A glutamate sits at the centre of the binding site studied here on CheX, a bacterial chemotaxis protein. It projects from a helix, with a cluster of leucines to one side and, further along the same helix, a tyrosine and an arginine. A helical minibinder of 73 residues was varied against this surface. All structures and outcomes were computed, so a higher or lower score reflects a prediction about the interface and not a measured affinity.

Target sequence: MLDTIDYSVKHFFKHILRSKLETTNSLDNAEYYGASICLGDNVKELSCYLIFKKESLQALASRLLGDDAKMSEDDYCDLCKEVANQIIGYAKRLLADAYDDYTISVPEYLGKVKDFKLGFTHEFFYKLEENTFCVGIIEKKK

Starting binder: DREENLTKLFKLGSRSLKAKNKEEIEYAIELLRRLLEEAKKEKNEEFYDFMSYVIQNYLDILDEKMRKVEAKQ

The predicted pose of the binder on its target:
């Protein structure tokens, strides 16, 4: 499941959005916003936390909404949840080709994220153009 | 056009997550189904595959919302 989530992140930004995406080892010291979404099978559940630098969300908004509109808190909420649903939703589709039954939850907005030491069992760090974001995962056996 | 369809998907996703009553839910379902047909016209299998599964996620969310709304009636 983890490799598929990483692939779906890369597919979303590189192929669907045609943006420059790189892997990295850490996050910039900045303000971050996030959403969570759960992806599970009959054995385990992954709580996926997608956490974006504010500037990354602004770049995403420009690509997805087609203008440079000012972002309200509600707009940040929508964007975080939408991106989580699209990335993890596509990961679920890729996993279903392996004949496994997977479930996905509704995304939840986390607001401003101040502490990344939430006990992530796995972390992926990315750089969208110049701006960092993270996919943090908490794995729980059923 | 691919970029237009991605913008529509984002806006419809927001509408889908916010829909609270029967009328809003039904309208969101209608718009998502139309968007899926527009994506099919692009004749790009990779793009259509992405759109169809993400749209299906939103349709599943809306189906659950509808069940809850109908249970209150």

In the starting model, binder helix 1 ran from the target's H15 and I16, across L64, L65 and L79, to D78 and K81. Helix 3 covered the target's F12, Y90 and R93, and both helices reached the glutamate, E82. A script chose the edits, all in the binder. Each trial was built on and compared with the best design so far, called the reference.

## Trial 1: F10D + L17F

F10D + L17F scored below the starting design. Binder F10 had rested against the target's L64, L65, L79 and E82, and binder L17 against K81 and P107, but the variant could not be placed reliably. An aspartate among leucines and beside a glutamate was probably unfavorable, although the larger residue at 17 may have contributed.

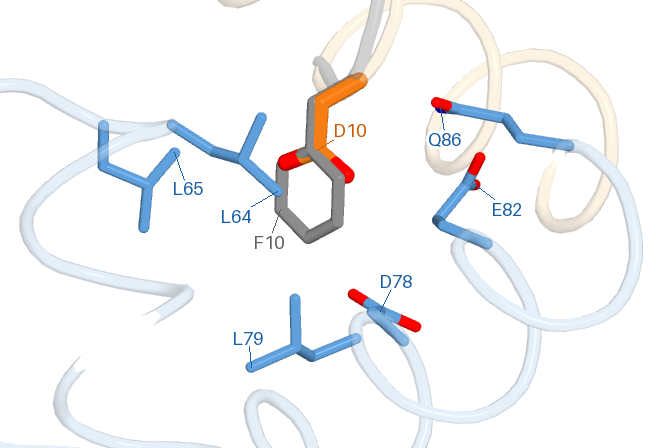
F10D laid onto the earlier pose near L64, L65, L79 and E82, with the old side chain gray, the new one orange and target residues blue. In every panel, a dashed line is a polar contact in that particular model; the text follows the consensus of the predictions, so the two can differ.

## Trial 2: F10Y + I61Q

F10Y + I61Q scored far above the reference. The tyrosine kept the phenylalanine's contacts and added a hydrogen bond to the target's L79 backbone. On helix 3, Q61 exchanged a nonpolar contact with target V106 for a hydrogen bond to N85. Binder S14 lost its hold on D78. Either new bond could have helped, and both edits were carried forward.

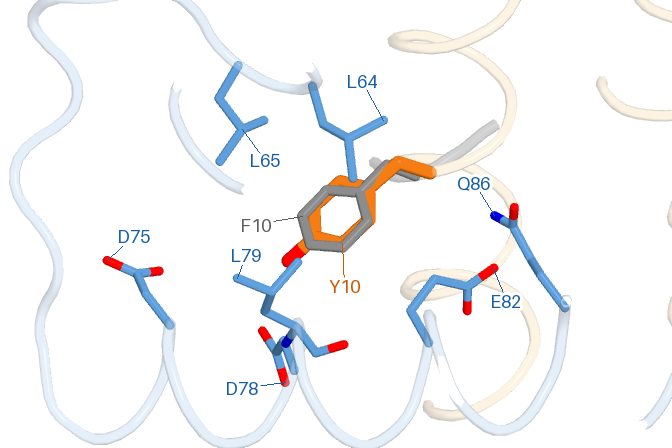
F10Y among the target's L64, L65, L79 and E82.

## Trial 3: L9A

With L9A, the design fell far below the reference. The leucine had lain against the target's Q86, whereas alanine made no lasting contact and the binder adopted a different pose. The leucine's bulk apparently helped to seat helix 1.

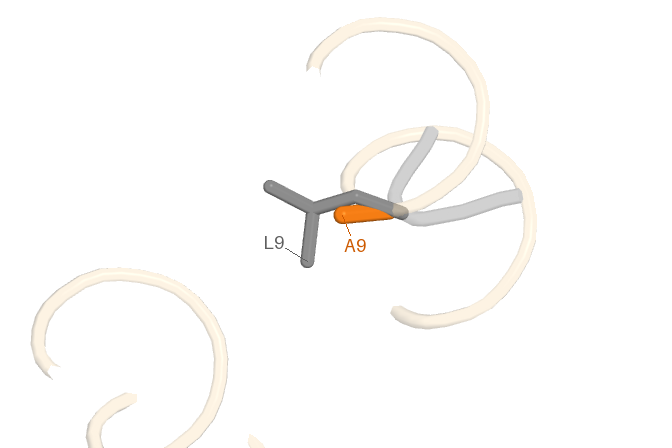
L9A, with the old binder laid onto the new pose and no target residue near enough to draw.

## Trial 4: E46L

E46L scored about level with the reference and was not kept. Leucine still touched the target's H11 but could not form the glutamate's hydrogen bond to it, which suggested that this bond counted for little.

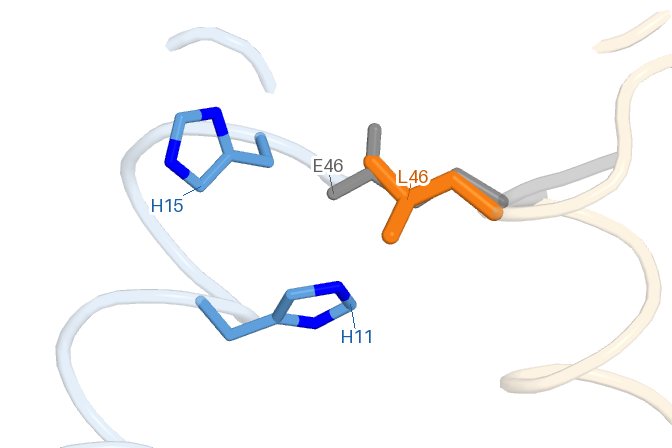
E46L beside the target's H11 and H15.

## Trial 5: Q56A

Q56A left the score essentially unchanged. The glutamine had leaned on the target's R93, which alanine only grazed. That contact seemed dispensable, and the reference stood.

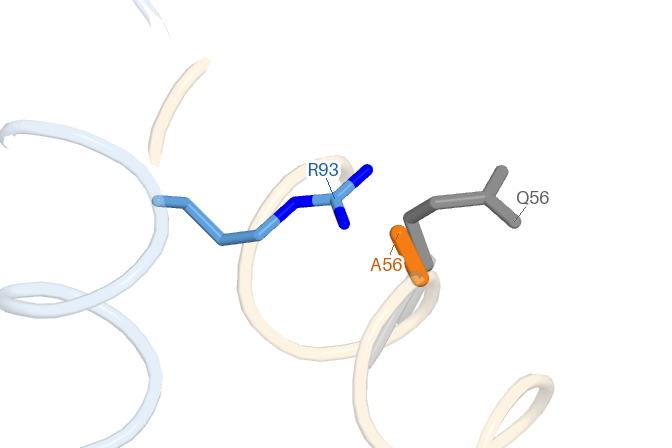
Q56A next to the target's R93.

## Trial 6: L6V + L17H

The pair L6V + L17H scored below the reference. Valine still met the target's I16, but histidine gave up the leucine's contact with P107 and only brushed K81 and E82. Binder R2 also lost its hydrogen bond to the I16 backbone. Poorer nonpolar cover of the proline was a plausible cause, though the shorter side chain at 6 could not be excluded.

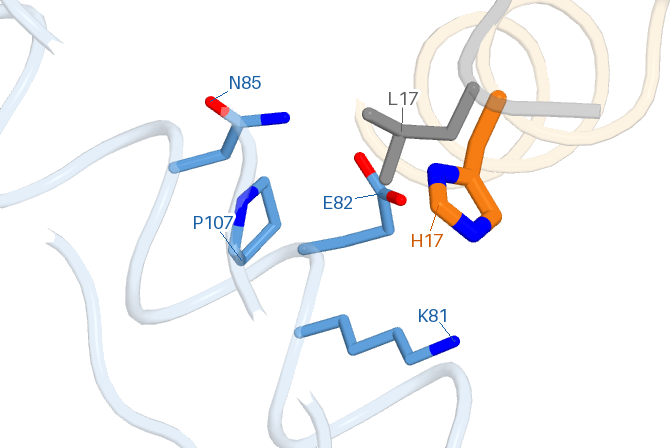
L17H near the target's K81, E82, N85 and P107.

## Trial 7: Y10R

Y10R dropped the score far below the reference. The tyrosine had nestled among the target's L64, L65, L79 and E82, and with arginine no dependable binding arrangement emerged. Despite the acidic residues nearby, the leucines probably made this a poor place for a charge.

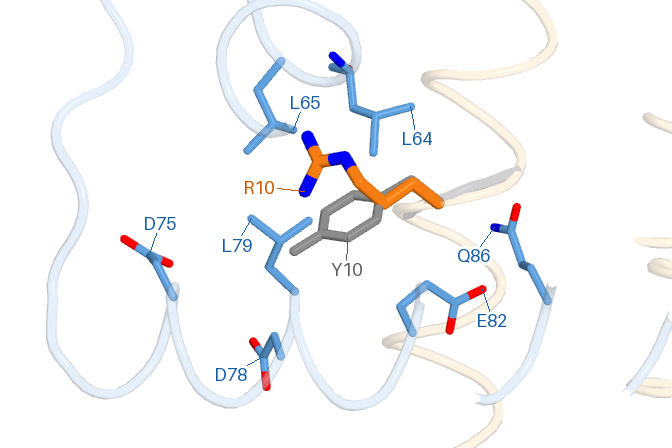
Y10R laid onto the earlier pose among the target's L64, L65, D78, L79 and E82.

## Trial 8: R2Y + F50M

R2Y + F50M came out far below the reference. Y2 preserved the arginine's hydrogen bonds to the target's H15 and I16 backbone and removed a positive charge near R18. By contrast, M50 scarcely reached I16, where the phenylalanine had engaged H11, F12, I16 and Y90. The pose shifted, and binder L9 left Q86. The contacts pointed to the missing ring at 50, but the edits were not separated.

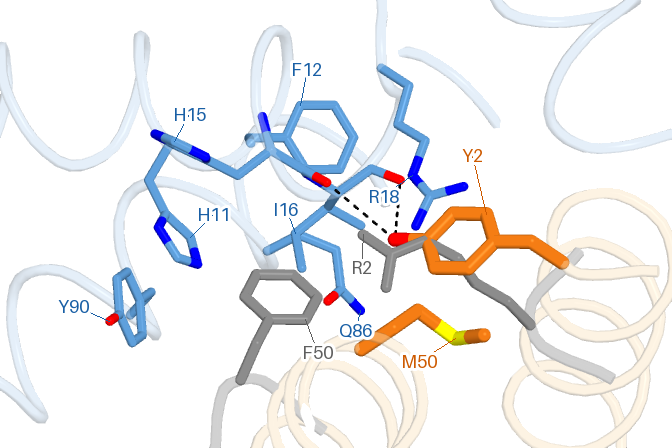
R2Y + F50M with the target's H11, F12, H15, I16, R18 and Y90.

## Trial 9: Y10W

For Y10W, the score was far below the reference. The tyrosine's fit against the target's leucines gave way to a complex that could not be modelled with confidence. Aromatic character alone was not enough, perhaps because the indole was too broad for the space.

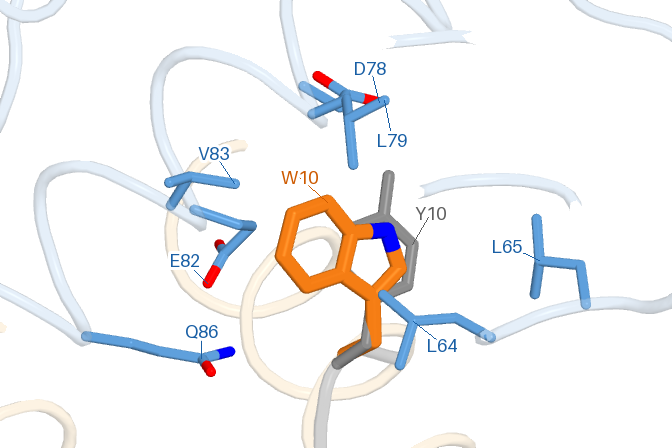
Y10W beside the target's L64, L65, L79, E82 and V83.

## Trial 10: F47S + F50M

F47S + F50M scored far below the reference, with no trustworthy placement. Binder F47 had made no sustained target contact, so serine there may have acted through the binder's own fold. The recurrence of F50M in a poor design added to the suspicion that the target's F12, I16 and Y90 preferred an aromatic partner.

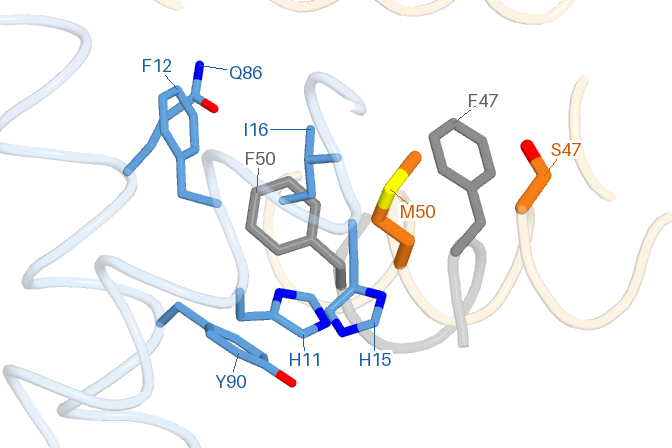
F47S + F50M in the region of the target's H11, F12, I16 and Y90.

## Trial 11: Y58K

Y58K raised the score above the reference and was carried forward. The tyrosine had hydrogen-bonded to the target's E82 and lain against N85, while lysine formed a salt bridge with E82. Binder N57 lost its contacts with G89 and R93. The charge pair may have helped, but so may replacing a rigid ring with a flexible chain on this polar surface.

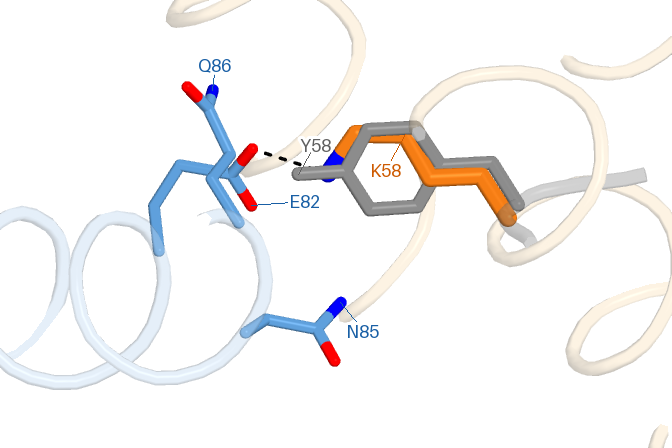
Y58K facing the target's E82, N85 and Q86.

## Trial 12: L6W + K58G

L6W + K58G scored far below the new reference, and the binder's position became uncertain. Tryptophan may have crowded the target's I16, which the leucine had touched. Glycine removed the side chain that paired with E82 and may also have loosened helix 3.

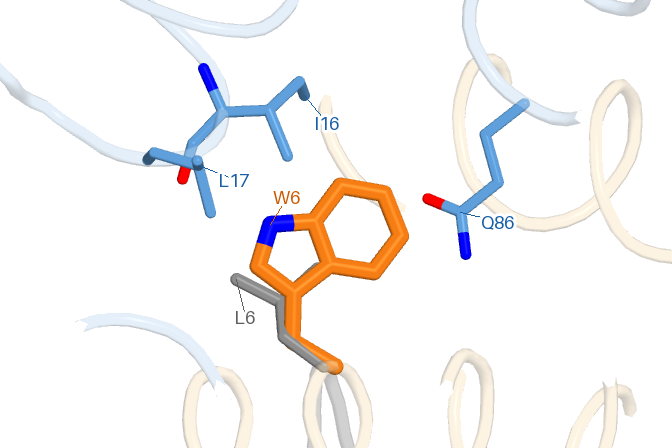
L6W laid onto the earlier pose near the target's I16, L17 and Q86.

## Trial 13: K18M + D49N + Y53F

Together, K18M + D49N + Y53F scored far below the reference, leaving no credible model of the complex. Methionine could not keep the lysine's salt bridge to target D78. The other edits removed a charge near the target's Y90 and a hydroxyl from the ring lying against Y90 and R93. All three reduced polarity, but their separate effects remained unknown.

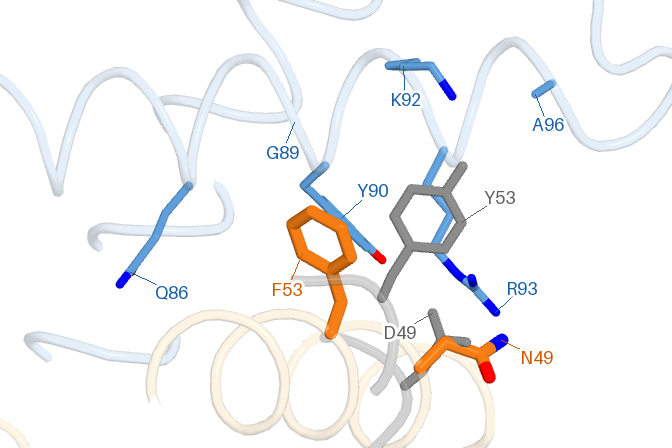
D49N + Y53F near the target's G89, Y90, K92 and R93.

## Trial 14: L9I + F50L + Q61E

L9I + F50L + Q61E ended far below the reference. No reliable pose was found after the binder's partners for target Q86, the F12 and Y90 patch, and N85 were all altered. Branching close to the backbone at 9, loss of the ring at 50 or a new charge at 61 could each have been responsible.

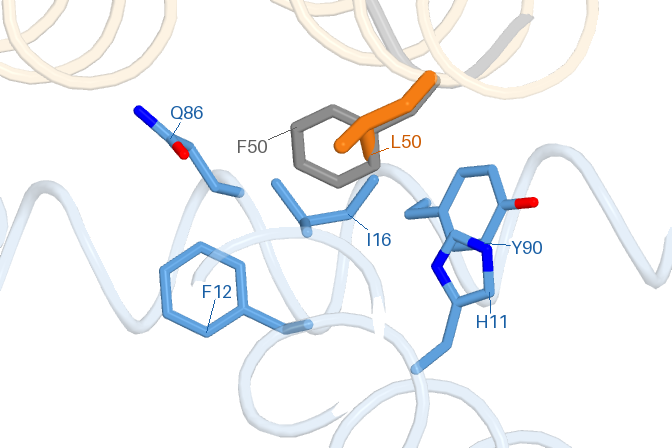
F50L laid onto the earlier pose among the target's H11, F12, I16 and Y90.

## Trial 15: N57D

The single edit N57D scored far below the reference. Asparagine had made only glancing contact with the target's N85, G89, K92 and I104, and aspartate gained a salt bridge to K92. The contacts did not explain the loss, although stripping water from a carboxylate can cost more than an ion pair returns.

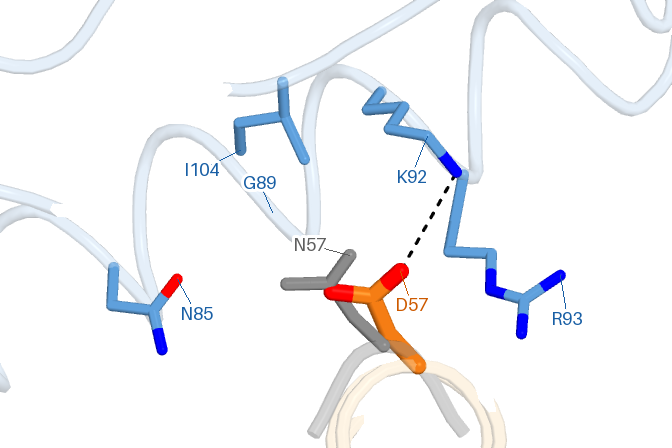
N57D among the target's N85, G89, K92, R93 and I104.

## Trial 16: G13P + D49R

G13P + D49R put the design far below the reference. Proline pressed more closely on the target's E82, arginine only skimmed Y90 and L94, and binder L17 lost K81. Although binder N57 regained contacts, a proline within helix 1 probably strained it, and a positive charge near target R93 may have added to the cost.

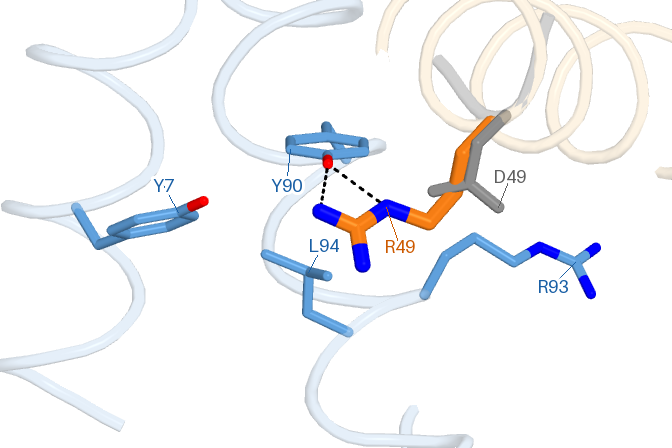
D49R near the target's Y7, Y90, R93 and L94.

## Trial 17: Y53K

Y53K scored above the reference and replaced it. Lysine kept the tyrosine's contacts with the target's Y90 and R93, extended to L94 and formed a salt bridge with D97. Binder D49 also gained a hydrogen bond to Y90. The long aliphatic chain seemed well suited to lying across these residues with its charge at the edge.

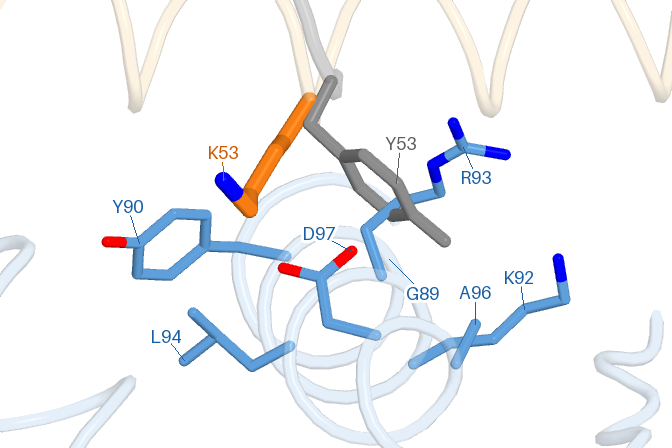
Y53K alongside the target's Y90, R93, L94 and D97.

## Trial 18: E3Q + F47L + K58E

With E3Q + F47L + K58E, the score rose above the reference, and all three edits were kept. Q3 hydrogen-bonded to the target's R63 backbone, where the glutamate had made no stable contact. L47, like the phenylalanine, hardly met I16. E58 replaced the salt bridge to target E82 with a like-charge approach, and binder K53 lost its bridge to D97. Neither ion pair was therefore essential in this combination. The bond from Q3 may have helped, but no edit could be credited alone.

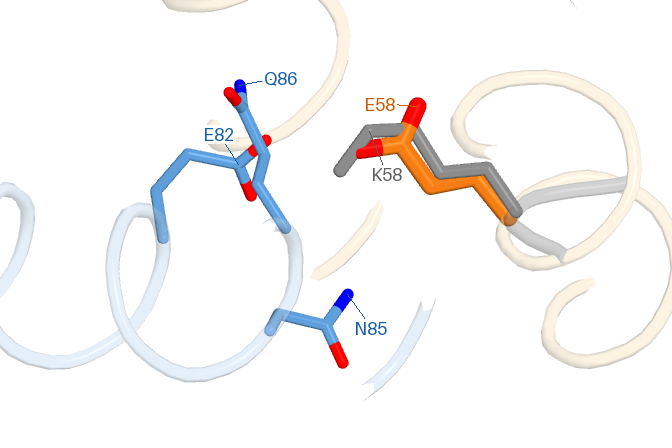
K58E beside the target's E82, N85 and Q86.

## Trial 19: Y10Q

Y10Q scored roughly the same as the reference, which was retained. Glutamine touched the target's L64, L65, L79 and E82 as tyrosine had, without the hydrogen bond to the L79 backbone, and binder S14 regained contact with D78. Here neither the ring nor that bond was required, so a neutral side chain of suitable size seemed to suffice.

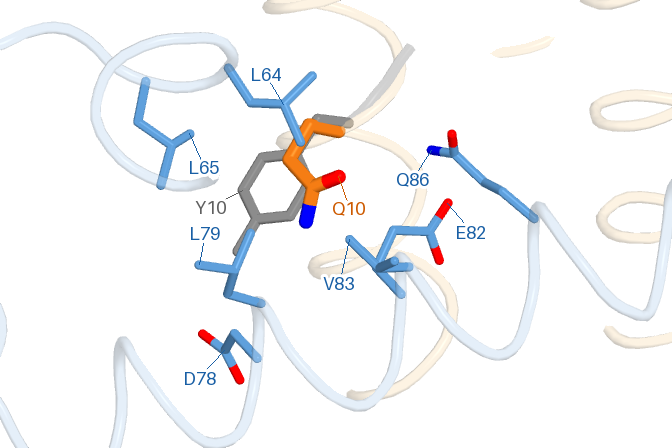
Y10Q among the target's L64, L65, D78, L79 and E82.

## The final design

The best design came from trial 18. It scored far above the start, and its interface was predicted with confidence. Its net edits were E3Q + F10Y + F47L + Y53K + Y58E + I61Q.

Final binder: DRQENLTKLYKLGSRSLKAKNKEEIEYAIELLRRLLEEAKKEKNEELYDFMSKVIQNELDQLDEKMRKVEAKQ

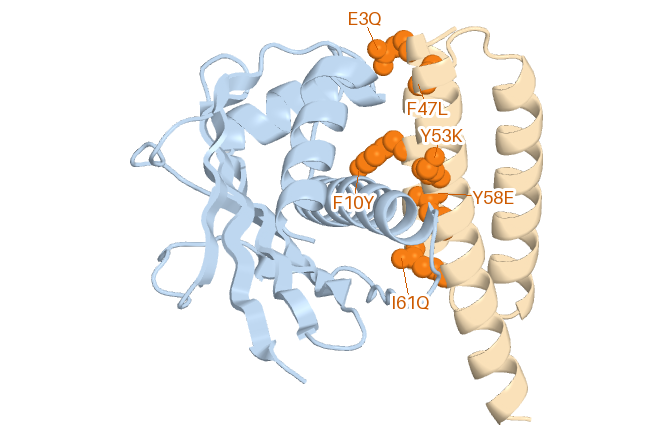
The final complex, with the target pale blue, the binder pale orange and side chains that differ from the start shown as orange spheres.

## What the target wanted from a binder

On helix 1, the predictions favored an uncharged, moderately large residue at position 10, against the target's L64, L65, L79 and E82. Tyrosine and glutamine served about equally, whereas arginine and tryptophan scored far lower. They also favored leucine at 9 against target Q86. Leucines at 6 and 17, covering I16 and P107, and lysine at 18, paired with D78, appeared worth keeping, though they were changed only alongside other edits.

On helix 3, the predictions favored phenylalanine at 50 against the target's H11, F12, I16 and Y90, since every combination that replaced it scored far lower. Lysine was preferred to tyrosine at 53, across Y90, R93 and L94. Glutamines at 61 and 3, hydrogen-bonded to target N85 and the R63 backbone, each arrived in an improved combination. Position 58 accepted a long, flexible side chain of either charge, and 46 and 56 tolerated the substitutions tried.

The predictions argued against a charge or excess bulk at 10, alanine at 9 and aspartate at 57, and less directly against introducing proline or glycine within the contacting helices. Overall, they favored well-fitted side chains over the target's nonpolar patches, while a gained or lost salt bridge was a poor guide to the score.